The target is acylphosphatase.

Target sequence: MKHLNITVKGRVQGVSYRAATKAVADQLGVKGFIRNEPGGDVFIEAEGDKLSLEMFLEWCHEGPEHANVNLVESHEGELKNYRNFEIVKKSL

Starting nanobody, numbered sequentially along its chain: QLQLVESGGGLVQAGGSMRLSCAASGSVDFKSMGWHRQAPGKQRELVAAILYEKIGYDDSVKGRFTISRDNTKNTVYLQMNSLKVEDTAVYYCARLPFSGNFEGYWGQGTQVTVSS

The two are predicted to dock like this:
């Protein structure tokens, strides 16, 4: 069980990226959240086992049909033990 | 209506081999498929997956299990070699949501029992 902080850059807001990503996370058993950032990025905290996170990161690079993902950056962080995967509608 | 149907499970001796199949009824994109398993009293876990050309395995099965697909038959396989008692579980194939399709699909599961 690991925790990743992920930033997705590109044309990734307004293209159903968050909704699609929640569906993928739920199927993979990845917990955490996803939110839009000021400036156009998407930020994700994702927790799961090694294989699930590898596949989740591959999804993040692909994105849904109308997205254009330029860069995915990730780094390990402290485990927060999220119980589900949620779309956050505003910055914290 | 897309349905995924697993087959090929059963009883096998430890050290043995088994091949599971996952057939789709209907049109399906096999670019994003996975095998999960659930042992008694445990949570379901992803064991092997294909996403586009990337293939991944859980460390507990790496080198023993192989996921593959045959698009002409709408079928995904899991070849399981050197089976161990701890591989005993219900195995599910699943279609991962991918590229504008947000629906995930699960099969009904097939039991694999590895006896010592």
């Amino acid at each position: 069980m690991k925790h990743l902080n992920i930033t997705v850059k590109g044309r990734v807001q307004g293209v159903s990226y968050r909704a699609a990503t929640k569906a993928v996370a739920d199927q993979l058993g990845v917990k955490g959240f996803i939110r839009n950032e000021p400036g156009g990025d998407v930020f994700i905290e994702a927790e799961g086992d090694k294989l699930s996170l590898e596949m989740f990161l591959e999804w993040c690079h692909e994105g849904p049909e109308h997205a254009n993902v330029n860069l995915v950056e990730s780094h390990e962080g402290e485990l927060k033990n999220y119980r589900n995967f949620e779309i956050v509608k505003k910055s914290l | 209506q897309l349905q995924l149907v697993e087959s090929g499970g059963g009883l096998v001796q430890a050290g043995g081999s088994m091949r599971l199949s996952c057939a789709a009824s209907g049109s399906v994109d096999f670019k994003s498929m996975g095998w999960h398993r659930q042992a008694p009293g445990k949570q379901r876990e992803l064991v092997a997956a294909i996403l586009y050309e990337k293939i991944g395995y859980d460390d507990s099965v790496k080198g023993r299990f192989t996921i593959s697909r045959d698009n002409t038959k709408n079928t995904v396989y899991l070849q399981m070699n050197s089976l161990k008692v701890e591989d005993t579980a219900v195995y599910y194939c699943a279609r991962l949501p991918f590229s504008g399709n947000f629906e995930g699909y699960w099969g009904q599961g097939t039991q694999v029992t590895v006896s010592s």

All structures and binding changes here were computed rather than measured, and reflect how a structure prediction model rated each variant's interface.

The first step, L96D in the binder's CDR3, was strongly disfavored by the calculation. Leucine had rested against target Q27 and L28, whereas aspartate only grazed Q27. The binder shifted, and its CDR2 contacts rearranged. A short, charged side chain probably could not replace the nonpolar packing that steadied this pose. The starting design remained the template, the best design so far and the basis for the next substitution.

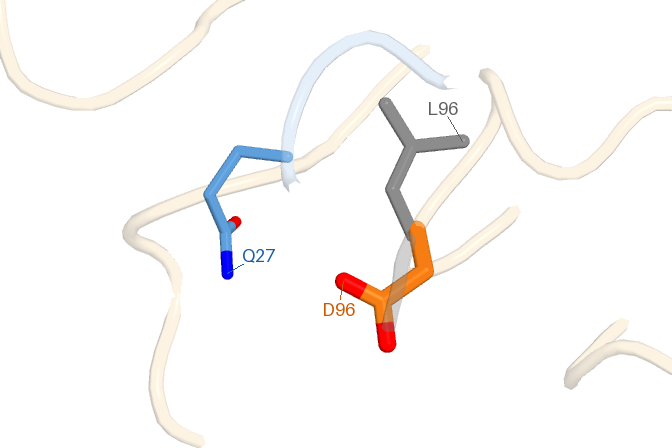
L96D beside target Q27, with the old binder laid onto the new pose; in close-ups the old side chain is gray, the new one orange and target residues blue. Each close-up shows one of several predicted models, with close polar atoms joined by dashes; the text counts only contacts that most of the models share.

Next came F98L/G104S, both in CDR3, and this variant was expected to be a stronger binder. Leucine kept the contact that phenylalanine had made with target W59, while serine formed a hydrogen bond to target Q27, which glycine had hardly reached. Binder L96 gained target V24, and binder P97 lost Q27. Either the smaller hydrophobic group or the added hydroxyl may have helped. Both entered the template.

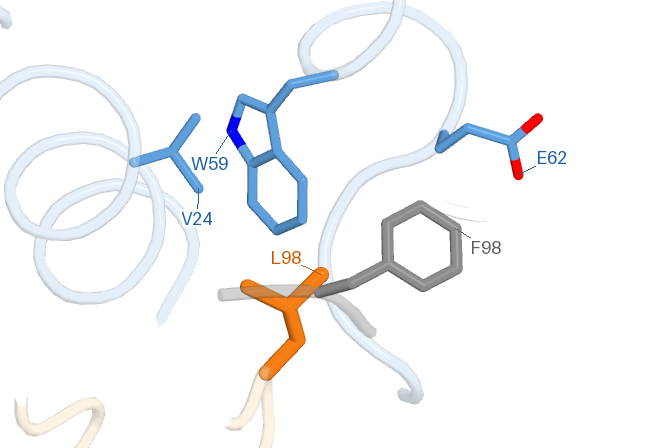
F98L with target V24, W59 and E62.

K54H, in CDR2, left predicted binding about the same. Histidine lay against target E54, M55 and E58 as lysine had, with a hydrogen bond to E54 replacing the salt bridge. One polar contact apparently stood in for the other. The template kept K54.

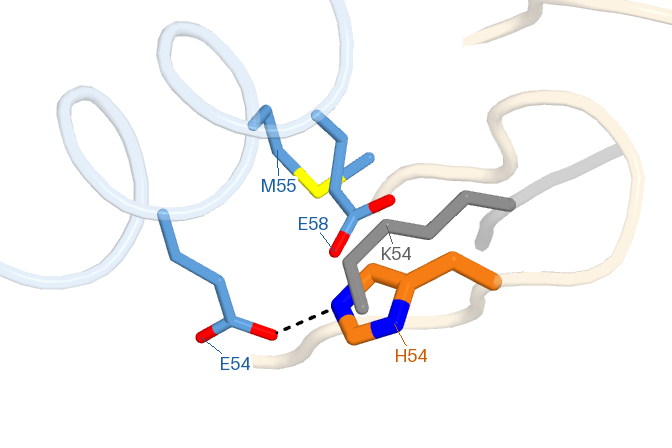
K54H with target E54, M55 and E58.

The CDR2 pair L51F/Y57H was disfavored by the calculation and set aside. Binder L51 had touched target M55, E58 and W59; phenylalanine exchanged M55 for E62, and binder L98 lost its contact with W59. Position 57 only brushed target L51 with either side chain. The larger ring at 51 may have disturbed the packing around W59, although the substitutions were not separated.

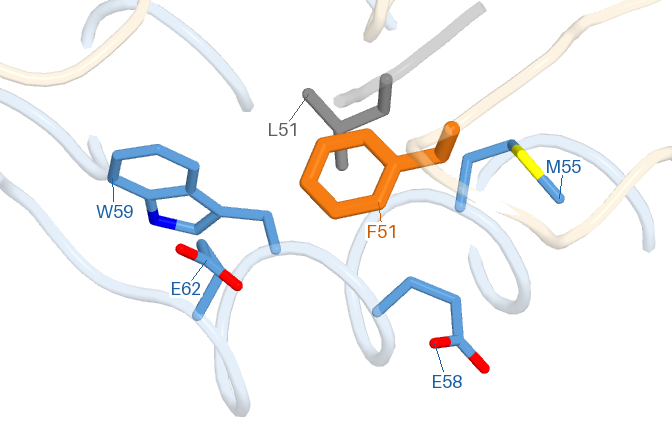
L51F with target M55, E58, W59 and E62.

With R95Q/F102V in CDR3, the design was expected to be a much weaker binder. The backbone hydrogen bond from position 95 to target Q27 survived. However, phenylalanine had covered target S16, A19 and A20, and valine merely skimmed A19 and A23. Such small residues offer a shallow surface that a broad ring can cover well, so losing the ring is the likelier cause, though losing arginine's charge may also have mattered. Neither substitution was kept.

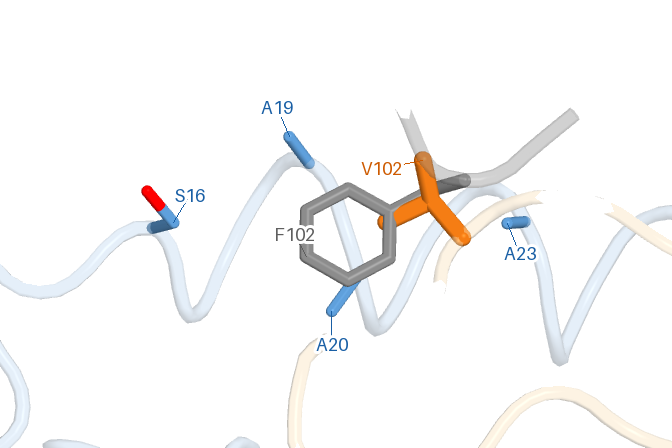
F102V with target S16, A19, A20 and A23.

The following step tried L96Y, which the calculation disfavored. Leucine had fitted against A23, V24 and Q27 on a target helix. Tyrosine met Q27 and L28 instead, and binder L98 came away from target W59. The bulky ring seemed to fit this stretch less well than a branched aliphatic group, and L96 stayed.

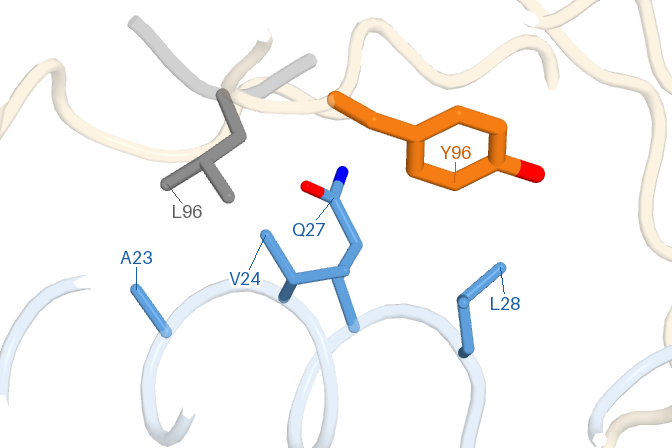
L96Y with target A23, V24, Q27 and L28.

S32P/Y52V, spanning CDR1 and CDR2, was heavily disfavored in the prediction. Tyrosine had leaned on target W59 and E62, and serine had lightly touched target Q27; neither replacement held a steady contact. The pose moved, and the salt bridge from binder D59 to target K50 disappeared. Lost aromatic packing, proline's restriction of the backbone, or both could be responsible. The template was unchanged.

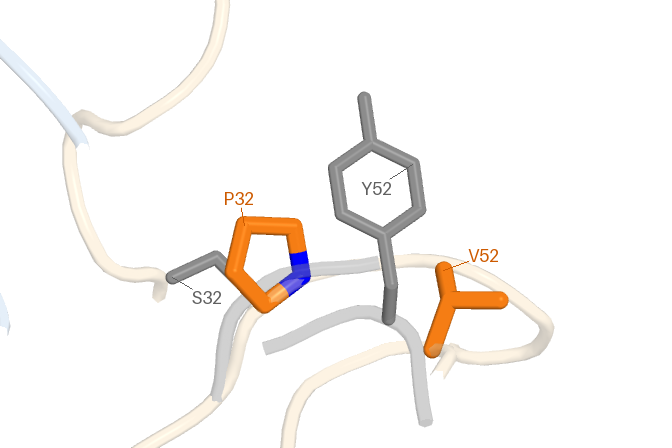
Y52V and S32P, with the old binder laid onto the new pose.

M33S, in CDR1, was favored by the calculation and joined the template. Neither residue made a lasting contact with the target, so direct contacts do not explain the result. Elsewhere, binder L98 gained packing with target V24, and binder D59 with target K50. The smaller side chain may have let neighboring loops settle differently.

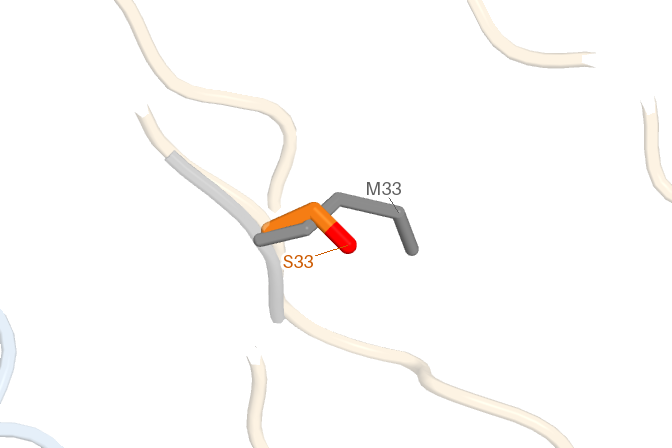
M33S in the binder's CDR1.

The L98M variant was expected to be a weaker binder and was dropped. Leucine had bridged target V24 and W59, but methionine held neither, and the hydrogen bonds from binder R95 and S104 to target Q27 were lost. Both phenylalanine and leucine had reached W59, suggesting that this site prefers a more rigid hydrophobic shape to a flexible chain.

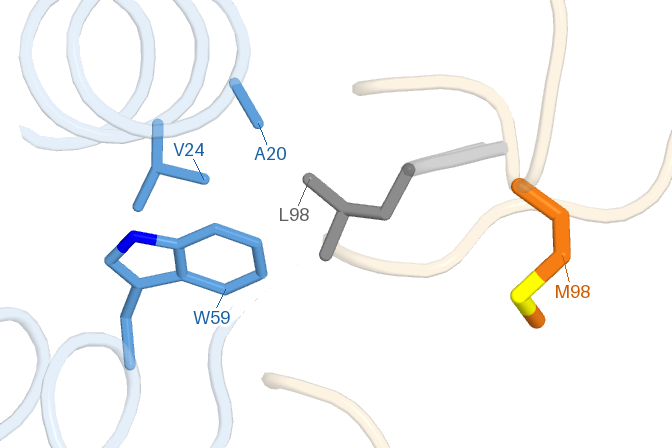
L98M with target A20, V24 and W59.

The calculation was indifferent to S32L/G56R. Leucine at 32 settled against target Q27 and L28, where serine had offered little. Arginine, replacing a glycine in CDR2 that scarcely met the target, lay along target L51 and M55 and formed a salt bridge with E54. Binder D59 lost its packing with target K50. The added contacts brought no net predicted gain, perhaps because ordering and desolvating an arginine has a cost. The pair was not adopted.

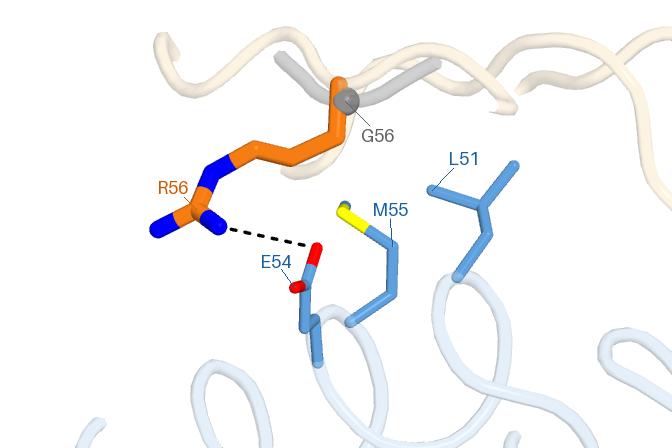
G56R with target L51, E54 and M55.

S32L/S104G gave a design expected to be a stronger binder, and it became the template. Leucine now reached target V24 and L28, two nonpolar residues a helical turn apart, while the return to glycine gave up the hydrogen bond from 104 to target Q27. Framework H36 and L46 gained target L28 and S52 respectively, though binder Y52 lost W59 and L98 lost V24. Covering the nonpolar patch plausibly outweighed these losses, but S32L was never tested alone.

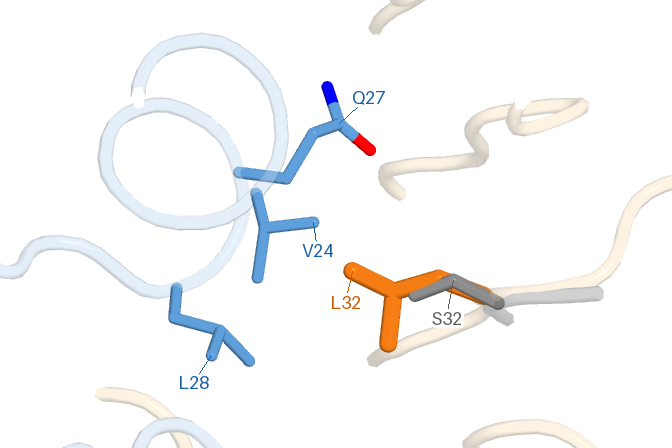
S32L with target V24, Q27 and L28.

A94N, at the base of CDR3, was neither favored nor disfavored. Alanine had only just reached target Q27, whereas asparagine made hydrogen bonds to its side chain and backbone. Meanwhile, binder Y105 lost its backbone bond to Q27, and binder H36 its packing with target L28. This looked like an even exchange, and A94 was retained.

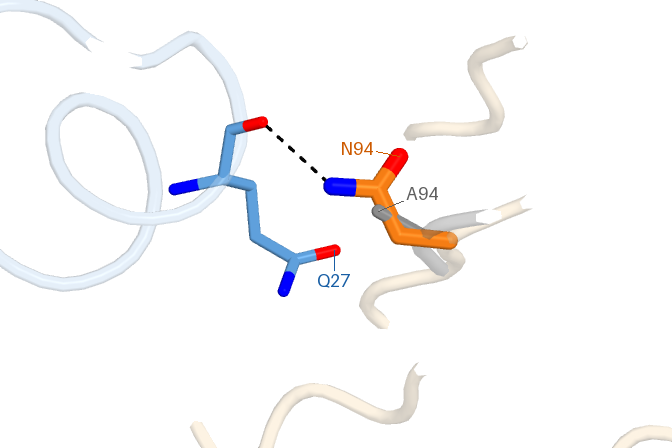
A94N with target Q27.

After A94I/Y105V, expected binding was also essentially unchanged. Isoleucine pressed against target Q27 more fully than alanine, but valine lacked the backbone hydrogen bond that tyrosine had made to it. Binder Y52 regained target W59. Gains and losses again appeared to cancel, leaving the template as it was.

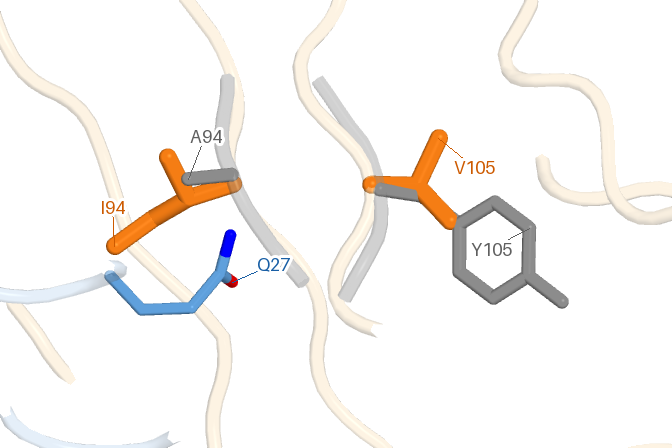
Y105V and A94I with target Q27.

D58N, in CDR2, made little difference to the calculation and was not carried forward. Aspartate had sat near the similarly charged target D49; neutral asparagine made only glancing contact with target D49 and L51. Removing a repulsion can help, but this one was probably mild, perhaps screened by solvent.

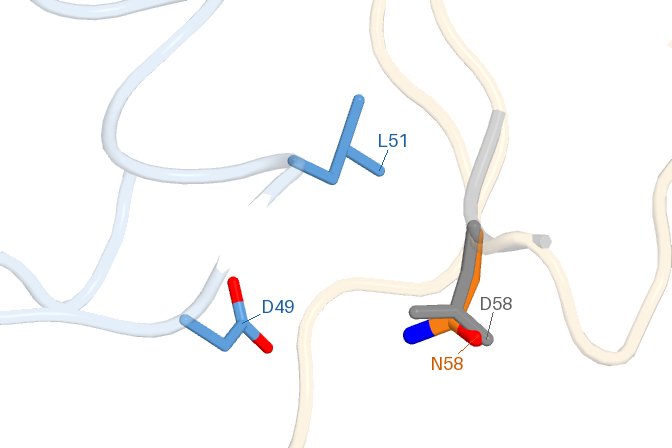
D58N with target D49 and L51.

L96D was then tried on the current template, and was expected to bind about equally well. Aspartate kept leucine's contact with target Q27 but gave up A23 and V24. Binder L98 picked up V24, and binder L32 added Q27. Unlike in the first step, the pose held, possibly because these two leucines now shared the packing. A substitution's effect can thus depend on its neighbors. The template retained L96.

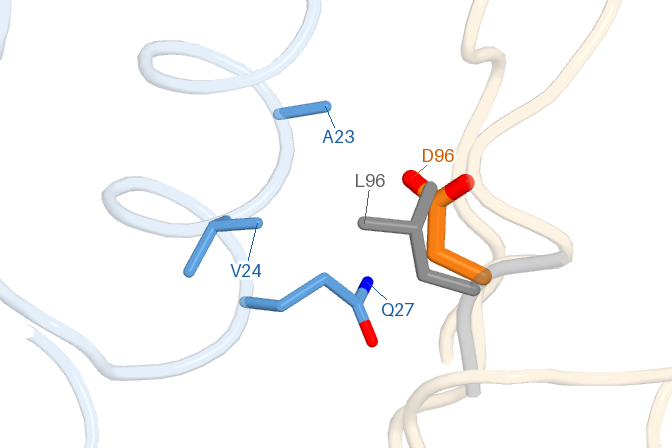
L96D with target A23, V24 and Q27.

The combination L96H/G104T was disfavored by the calculation and discarded. Of leucine's target partners, histidine kept only A23, while threonine packed against target Q27 more closely than glycine. Binder L32 and H36 both lost target L28, and a new salt bridge from binder K54 to target E54 evidently did not compensate. As with tyrosine, a ring at 96 may have disrupted nearby packing, though threonine could share the blame.

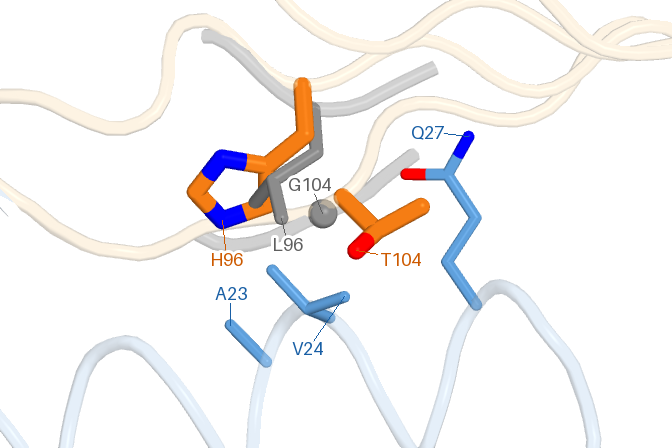
L96H and G104T with target A23, V24 and Q27.

S33D/G104S was predicted to bind much like the template, which stayed in place. Aspartate came faintly into contact with target Q27, where serine at 33 had not, and serine at 104 restored its hydrogen bond to Q27. Framework H36 and L46 lost their packing with target L28 and S52, possibly offsetting that bond.

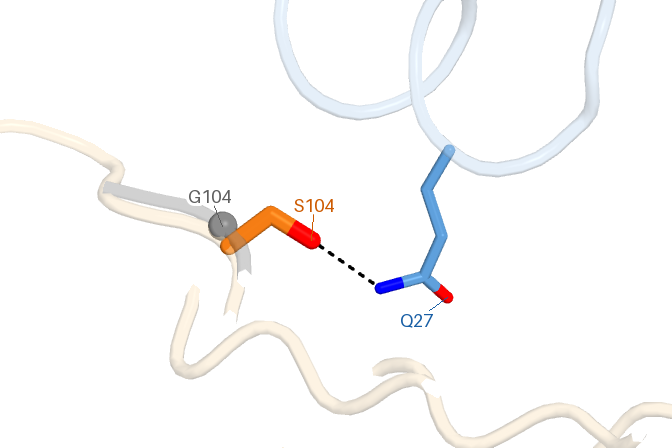
G104S with target Q27.

The best design overall carried S32L/M33S/F98L, with position 104 back at glycine, and was expected to be a much stronger binder than the start, with a confidently predicted interface.

Final sequence: QLQLVESGGGLVQAGGSMRLSCAASGSVDFKLSGWHRQAPGKQRELVAAILYEKIGYDDSVKGRFTISRDNTKNTVYLQMNSLKVEDTAVYYCARLPLSGNFEGYWGQGTQVTVSS

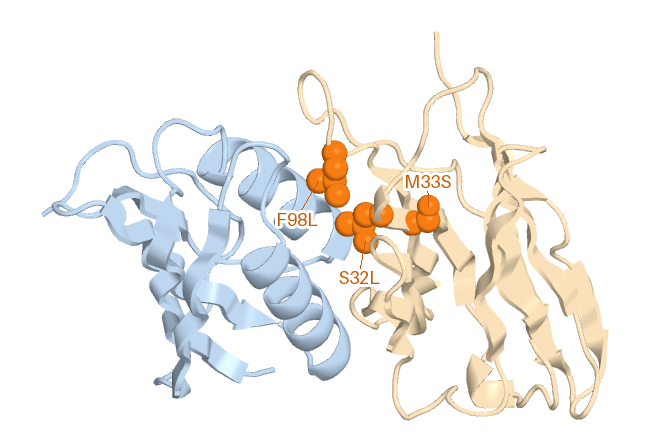
The final complex, with the target pale blue, the binder pale orange and side chains that differ from the start as orange spheres.

For this target, the predictions favor well-fitted hydrophobic coverage of two helical stretches. Leucines at binder positions 32 and 96 cover target A23, V24, Q27 and L28, while leucines at 51 and 98 meet target W59. Aromatic rings appear to suit position 102, over target S16, A19 and A20, and position 52, beside target E62, although each was replaced only as part of a pair. Away from direct contact, position 33 does better with small serine than with methionine. Hydrogen bonds from binder H36 and the backbones of R95 and Y105 to target Q27, along with the salt bridge from binder D59 to target K50, complete the modelled interface.

The predictions argue against rings at 96, methionine at 98 and, less certainly, phenylalanine at 51, proline at 32 and valine at 52 or 102. Once the hydrophobic contacts were in place, extra hydrogen bonds to target Q27 and removal of the charge near target D49 offered no clear predicted benefit.